The target was the DUF3135 domain-containing protein from Natronospirillum.

Target sequence: MPATGTWEPEQDQLKPDPSRVRTWLQRDWQQPDDLKQLDDLDQASLQRWIDLPEERWAALLDSLSTDQLVGLMRLCTLAEQHLAGCAAGEQSVVIHAFRRYRQQLGRPDPELTRWIRSHSDNRFLPYGPAL

Starting minibinder sequence: MRRTVRRLRRLLERAAPYVRGEDEPAFRAIAYYNDKVERPRHLPFHADTIERFFRRIRGKLSPEGRRVADEILRVAEDYLRRNQ

Folding the sequences together gives this model.
Amino acid sequence: MPATGTWEPEQDQLKPDPSRVRTWLQRDWQQPDDLKQLDDLDQASLQRWIDLPEERWAALLDSLSTDQLVGLMRLCTLAEQHLAGCAAGEQSVVIHAFRRYRQQLGRPDPELTRWIRSHSDNRFLPYGPAL
Amino acid sequence: MRRTVRRLRRLLERAAPYVRGEDEPAFRAIAYYNDKVERPRHLPFHADTIERFFRRIRGKLSPEGRRVADEILRVAEDYLRRNQ
Repeated sequence: MPATGTWEPEQDQLKPDPSRVRTWLQRDWQQPDDLKQLDDLDQASLQRWIDLPEERWAALLDSLSTDQLVGLMRLCTLAEQHLAGCAAGEQSVVIHAFRRYRQQLGRPDPELTRWIRSHSDNRFLPYGPAL
Repeated sequence: MRRTVRRLRRLLERAAPYVRGEDEPAFRAIAYYNDKVERPRHLPFHADTIERFFRRIRGKLSPEGRRVADEILRVAEDYLRRNQ
């Protein structure tokens, strides 16, 4: 067991909970104040999960519809910009979601791409680093 | 913004002995992310979360815990009022 004084209470939350994330994706995420739709527990969970590597997100991302992927990209774009501890750079979950979105759709909606870029200081969103 | 974050850190440290049981994990997360407030744009959302958390648990606290919680609430509310 971890020692007292170490932050470890969410060891079993080392991956995003699909049910809770899908519930969040039923709402609209269009502007920063929409983040207030998360209560304190949901915000803390998102803050922790958004920092997880792609491997922990992959099963959920692979299970989402195109509309759900768009919702997740919008939610996480706003969270990365405005919630403490959520800046992600090249490893952003938005990049991982965008890849799956393109695979499902064939071509990205330019309106979504412009929205993401206008709501984030992360220069890698949504395409990721150049290869 | 740094002055508000430092004041909240000290108050959260004072509150720690009074926040027990089912609310302790959320409290520890709040304290953890208080140290991650690095940009002015983070603080409105962080302060809003602190306000909602302490309003929710206030009634469960001892009188001493409630006095600390009320001071935390005052700091968070004052910031939110000024920086809408």

Nothing here was measured: every structure and every effect on binding is a computed prediction.

## Mutant 1: positions 28 and 36

With the starting binder as the parent, swapping arginine 28 to glutamine and lysine 36 to methionine was predicted to diminish binding greatly. In the parent, Arg28 only grazed target residues 5 to 7, while Lys36 lay against target Ala84 and Gly85. Both swaps removed a positive charge, but the mutant could not be placed reliably on the target, so the cause stayed unclear.

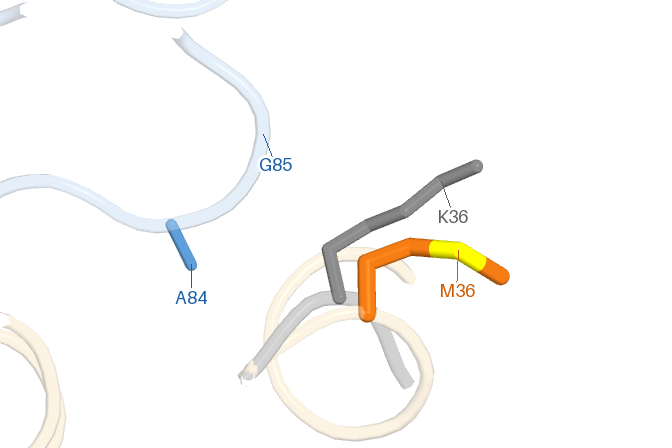
Lysine 36 to methionine, overlaid on the parent's pose, with the old side chain gray, the new one orange, and target Ala84 and Gly85 blue. These views use one predicted model apiece and draw its polar contacts as dashes; the text counts only contacts that most of the models share.

## Mutant 2: positions 36 and 41

Changing lysine 36 to serine and arginine 41 to leucine sharply reduced predicted binding. Binder Arg41 had formed a salt bridge with target Asp121 and a hydrogen bond to the backbone of target Gln81. Leucine can make neither, and serine has little of lysine's reach. Either loss may have mattered, and no dependable model of the complex emerged.

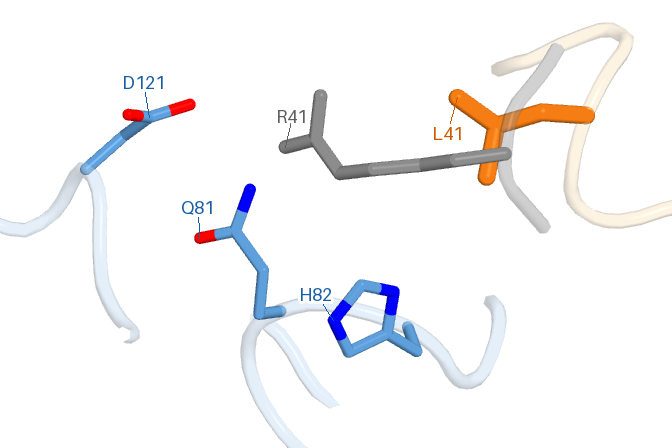
Arginine 41 to leucine, with target Gln81, His82 and Asp121.

## Mutant 3: positions 29 and 45

Alanine 29 to valine with phenylalanine 45 to serine was expected to give a far weaker binder. The parent's Phe45 nestled among target Pro32, Leu35, Lys36, His82 and Leu83, and its Ala29 touched target Trp7. A small, polar serine would probably leave that largely nonpolar patch uncovered, and valine might crowd the tryptophan, though the mutant's position was too uncertain to confirm either.

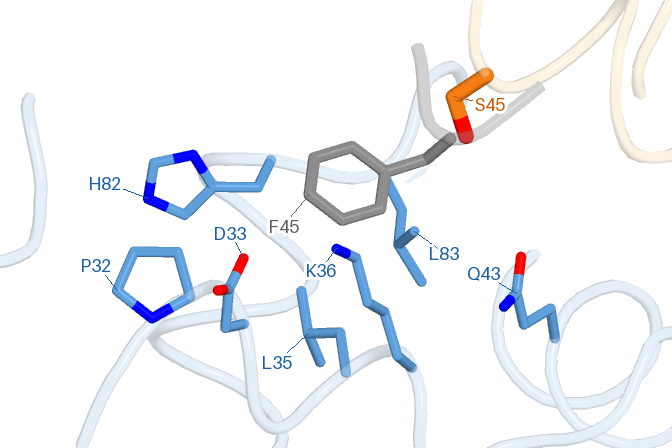
Phenylalanine 45 to serine, with target residues including Pro32, Leu35, Lys36, His82 and Leu83.

## Mutant 4: positions 32 and 37

Swapping tyrosine 32 to tryptophan and valine 37 to arginine greatly reduced predicted binding. Binder Tyr32 had rested against target Trp7, and binder Val37 had brushed target Ala84. Both replacements are bulkier and may have been hard to accommodate, but there was no trustworthy complex to inspect.

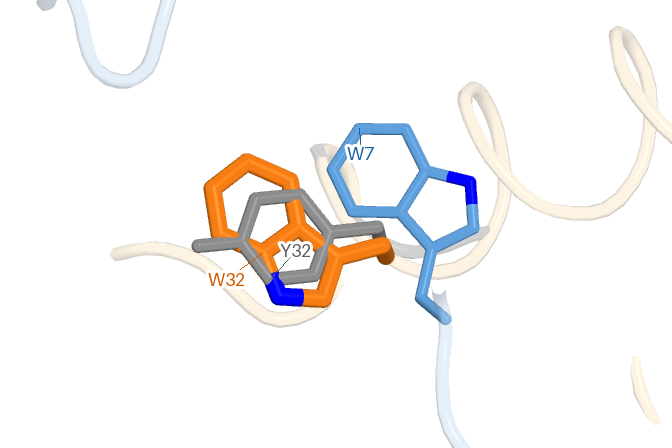
Tyrosine 32 to tryptophan, overlaid on the parent's pose, with target Trp7.

## Mutant 5: positions 32 and 33

Tyrosine 32 to phenylalanine and tyrosine 33 to isoleucine were together predicted to diminish binding severely. Residue 32 moved from target Trp7 to Gln47 and Arg48. Binder Tyr33 had contacted target Gln47, Ala84 and Gly85 and hydrogen-bonded to the backbone of Arg48, whereas isoleucine reached only Ala44 and Gln47. The tyrosines, each offering a ring and a hydroxyl, seemed better suited to reaching the target's loops.

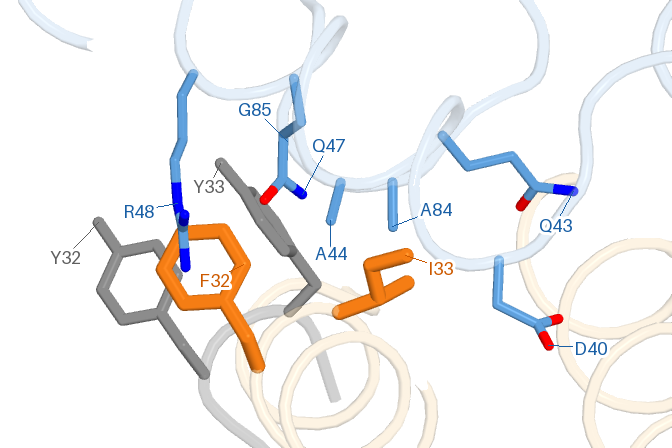
Tyrosine 33 to isoleucine and tyrosine 32 to phenylalanine, with target residues including Ala44, Gln47, Arg48, Ala84 and Gly85.

## Mutant 6: positions 25, 39, 50 and 77

Proline 25 to glutamate, arginine 39 to lysine, isoleucine 50 to threonine and glutamate 77 to arginine improved predicted binding. Binder Pro25 had scarcely reached target Trp7, and the glutamate formed a salt bridge with target Arg48. The other three positions made no lasting target contact before or after. With four simultaneous swaps, the gain could not be assigned to the salt bridge, since effects on the binder's own fold were also possible. This mutant became the parent.

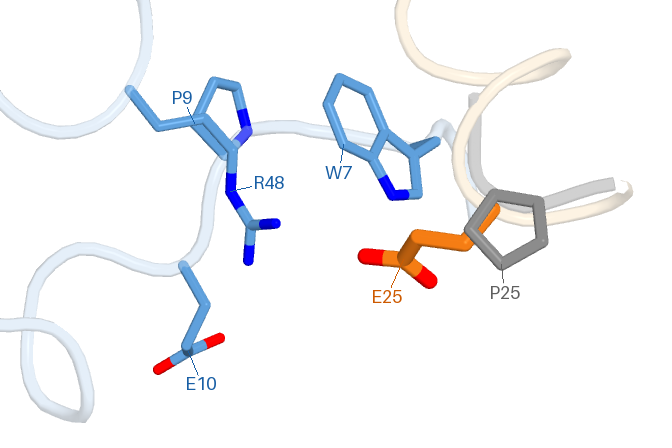
Proline 25 to glutamate, with target Trp7, Pro9, Glu10 and Arg48.

## Mutant 7: positions 32, 33, 52 and 53

A mutant combining tyrosine 32 to isoleucine, tyrosine 33 to glutamine, arginine 52 to tryptophan and phenylalanine 53 to tyrosine was expected to be a much weaker binder. Residue 32 left target Trp7, Glu8 and Pro9 for Gln47, and residue 33 traded a hydrogen bond to the target's Gln47 backbone for one to Gln43. Binder Trp52 lay against target Asp40, as residue 53 still did, without arginine's hydrogen bonds to the backbone of target Lys36 and Leu38.

The whole binder shifted, and its Arg28 and Ala29 also lost target Trp7. The new contacts apparently did not compensate.

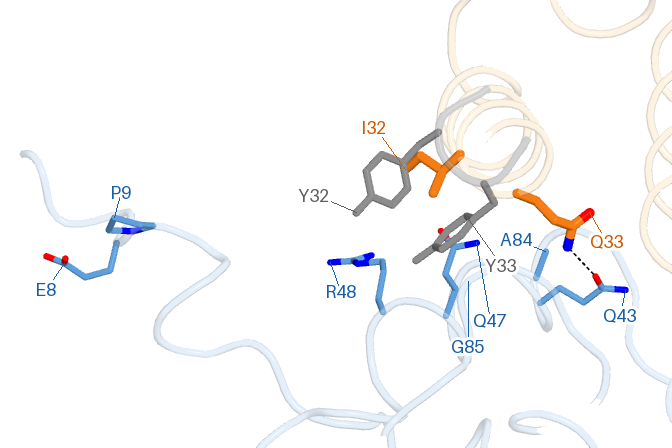
Tyrosine 33 to glutamine and tyrosine 32 to isoleucine, with target residues including Glu8, Pro9, Gln43, Gln47 and Ala84.

## Mutant 8: positions 29, 37, 45 and 56

Alanine 29 to tryptophan, valine 37 to leucine, phenylalanine 45 to tyrosine and arginine 56 to isoleucine reduced predicted binding by a wide margin. No reliable placement was found. Binder Arg56 had touched target Leu41 and formed a salt bridge with Asp40, which isoleucine cannot do. Extra bulk beside target Trp7, or a hydroxyl in the patch around binder Phe45, could also have been costly.

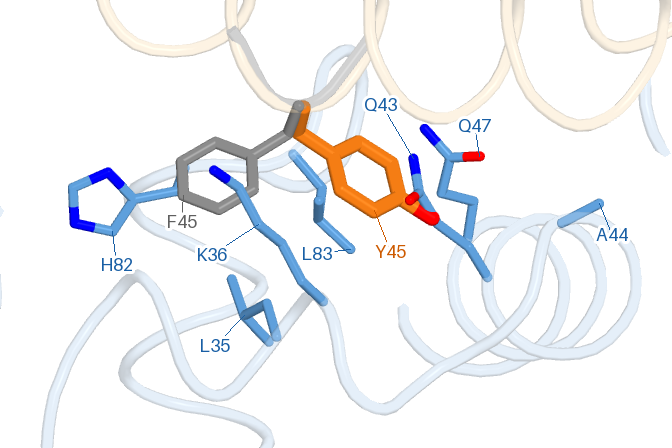
Phenylalanine 45 to tyrosine, overlaid on the parent's pose, with target residues including Leu35, Lys36, His82 and Leu83.

## Mutant 9: positions 33 and 36

Changing tyrosine 33 to serine and lysine 36 to tyrosine was predicted to diminish binding greatly. Both original side chains had leaned on target Ala84 and Gly85. A ring at position 36 apparently could not stand in for the one removed from 33, although the mutant's contacts could not be modelled with confidence.

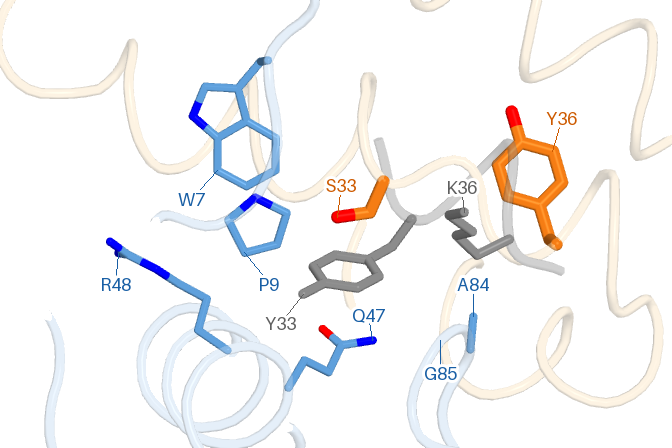
Tyrosine 33 to serine and lysine 36 to tyrosine, overlaid on the parent's pose, with target residues including Trp7, Gln47, Ala84 and Gly85.

## Mutant 10: positions 35 and 44

Aspartate 35 to glycine with proline 44 to leucine was predicted to boost binding. Neither position held a consistent target contact in either design. Elsewhere, binder Ala26 gained contact with target Leu41, and binder Arg52 lost its hydrogen bond to the backbone of target Lys36. Replacing a helical proline may have adjusted the binder's shape, but the contacts did not explain the gain. Both swaps were carried forward.

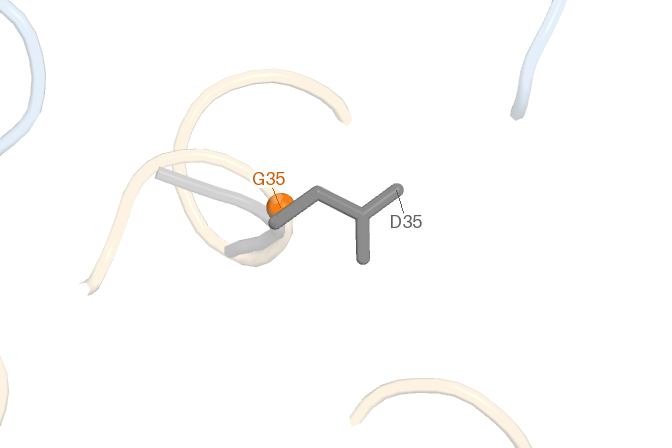
Aspartate 35 to glycine, with no target residue near enough to be drawn.

## Mutant 11: positions 28 and 29

After swapping arginine 28 to glycine and alanine 29 to serine, predicted binding was much reduced. In this parent, Arg28 lay against target Trp7, which glycine hardly reached. Binder Ser29 kept contact with target Trp7 but not Ala44. Binder Ala26 also lost target Leu41, although binder Arg41 gained target His82. Thinner coverage of the tryptophan and a less stable helix were both plausible causes.

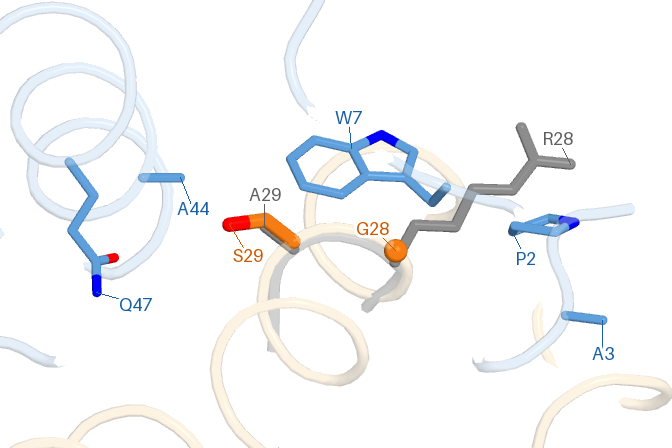
Alanine 29 to serine and arginine 28 to glycine, with target residues including Trp7, Ala44 and Gln47.

## Mutant 12: positions 25 and 60

Glutamate 25 to valine with lysine 60 to arginine was expected to make a stronger binder. Residue 25 gave up its salt bridge with target Arg48 for a glancing contact with Leu41, and residue 60 had no stable target contact either way. The bridge was therefore dispensable, perhaps because exposed charge pairs gain little over interacting with water. The contacts left the improvement itself unexplained. This mutant became the parent.

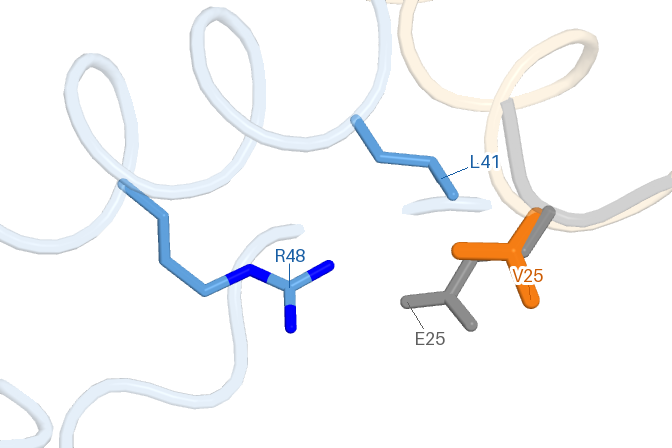
Glutamate 25 to valine, with target Leu41 and Arg48.

## Mutant 13: positions 31 and 53

Swapping alanine 31 to methionine and phenylalanine 53 to tyrosine strongly reduced predicted binding. Residue 31 made no persistent target contact in either form, while binder Tyr53 pressed against target Asp40, which phenylalanine had only skimmed. Nothing in these contacts accounted for the loss, a reminder that closer contact need not be favorable.

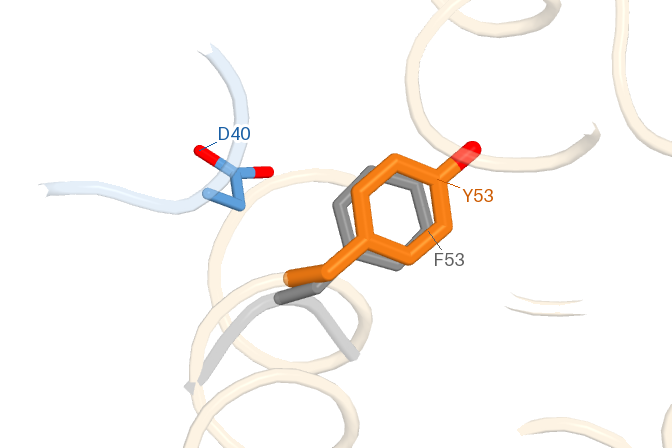
Phenylalanine 53 to tyrosine, with target Asp40.

## Mutant 14: positions 32 and 33

Tyrosine 32 to valine with tyrosine 33 to phenylalanine was expected to give a weaker binder. Residue 32 lost target Trp7 and Pro9 and only brushed Gln47. Residue 33 kept target Gln47 but exchanged Trp7, Ala84 and Gly85 for Gln43 and Ala44. Binder Ala29 lost the tryptophan too. These losses probably outweighed the contacts that binder Arg41 and His42 gained with target His82 and Leu83.

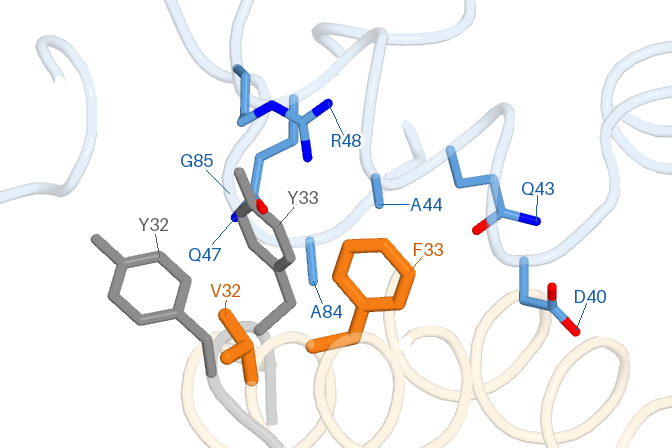
Tyrosine 33 to phenylalanine and tyrosine 32 to valine, with target residues including Gln43, Ala44, Gln47, Ala84 and Gly85.

## Mutant 15: positions 26, 28, 31 and 53

Alanine 26 to serine, arginine 28 to tryptophan, alanine 31 to proline and phenylalanine 53 to tyrosine were predicted to diminish binding sharply. In the parent, Ala26 sat against target Asp40 and Leu41, and Arg28 against target Trp7. Proline lacks the backbone hydrogen-bond donor that a helix uses and may have distorted this one, but with no credible complex, no single swap could be blamed.

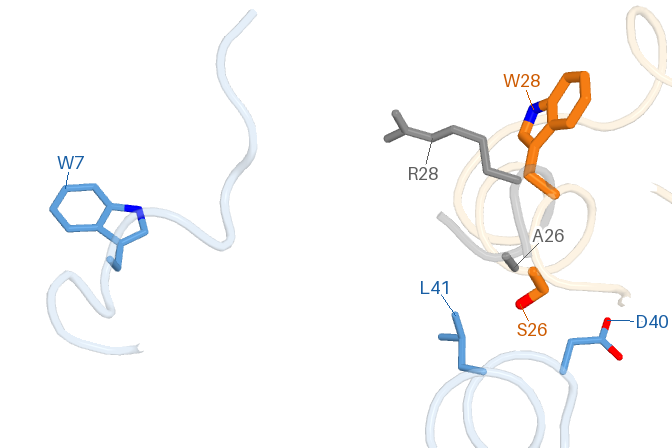
Alanine 26 to serine and arginine 28 to tryptophan, with target Trp7, Asp40 and Leu41.

## Mutant 16: positions 13 and 48

Glutamate 13 to lysine and aspartate 48 to asparagine left predicted binding essentially unchanged. Residue 13 lost a faint contact with target Thr4. Residue 48 stayed against target Lys36, to whose backbone binder Arg52 regained a hydrogen bond. Neither negative charge appeared essential, and the parent was kept.

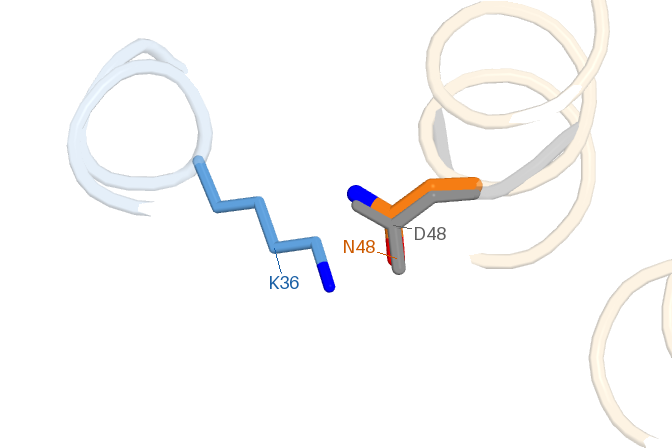
Aspartate 48 to asparagine, with target Lys36.

## The resulting design

Mutant 12 was the best design overall, with a confidently modelled interface and far better predicted binding than the start. It carried proline 25 to valine, aspartate 35 to glycine, arginine 39 to lysine, proline 44 to leucine, isoleucine 50 to threonine, lysine 60 to arginine and glutamate 77 to arginine.

Final sequence: MRRTVRRLRRLLERAAPYVRGEDEVAFRAIAYYNGKVEKPRHLLFHADTTERFFRRIRGRLSPEGRRVADEILRVARDYLRRNQ

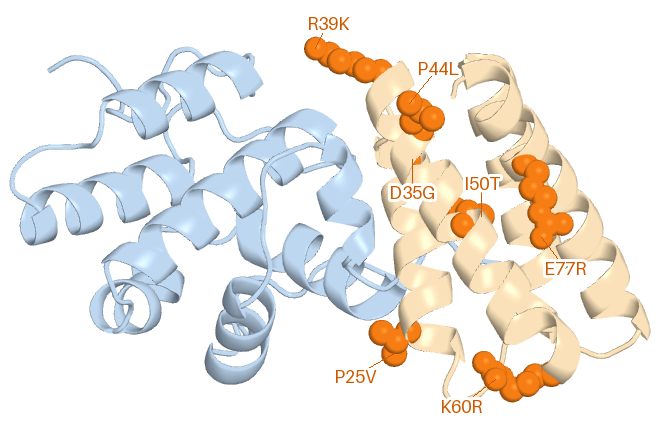
The final complex, with the target pale blue, the binder pale orange, and side chains that differ from the start as orange spheres.

## What this target wants

On the binder's second helix, the predictions favored surrounding target Trp7 with a long Arg28, a small Ala29 and tyrosines at 32 and 33. Binder Tyr33 and the long Lys36 also covered target Ala84 and Gly85, while the compact binder Ala26 met target Asp40 and Leu41.

On the third helix, they favored a nonpolar ring, Phe45, against target Pro32, Leu35, Lys36, His82 and Leu83, with binder His42 alongside. Polar binder residues completed the interface: Arg41 paired with target Asp121 and the Gln81 backbone, Thr49 with target Gln43, Arg52 with the target's Leu38 backbone, and Arg56 with target Asp40.

The predictions disfavored every mutant that replaced binder Ala29, Tyr32, Tyr33, Lys36, Phe45 or an interface arginine, or that put tyrosine at 53, although no swap was tested alone. They favored preserving those side chains and varying positions at the rim of the interface or away from it, where all the retained swaps lay.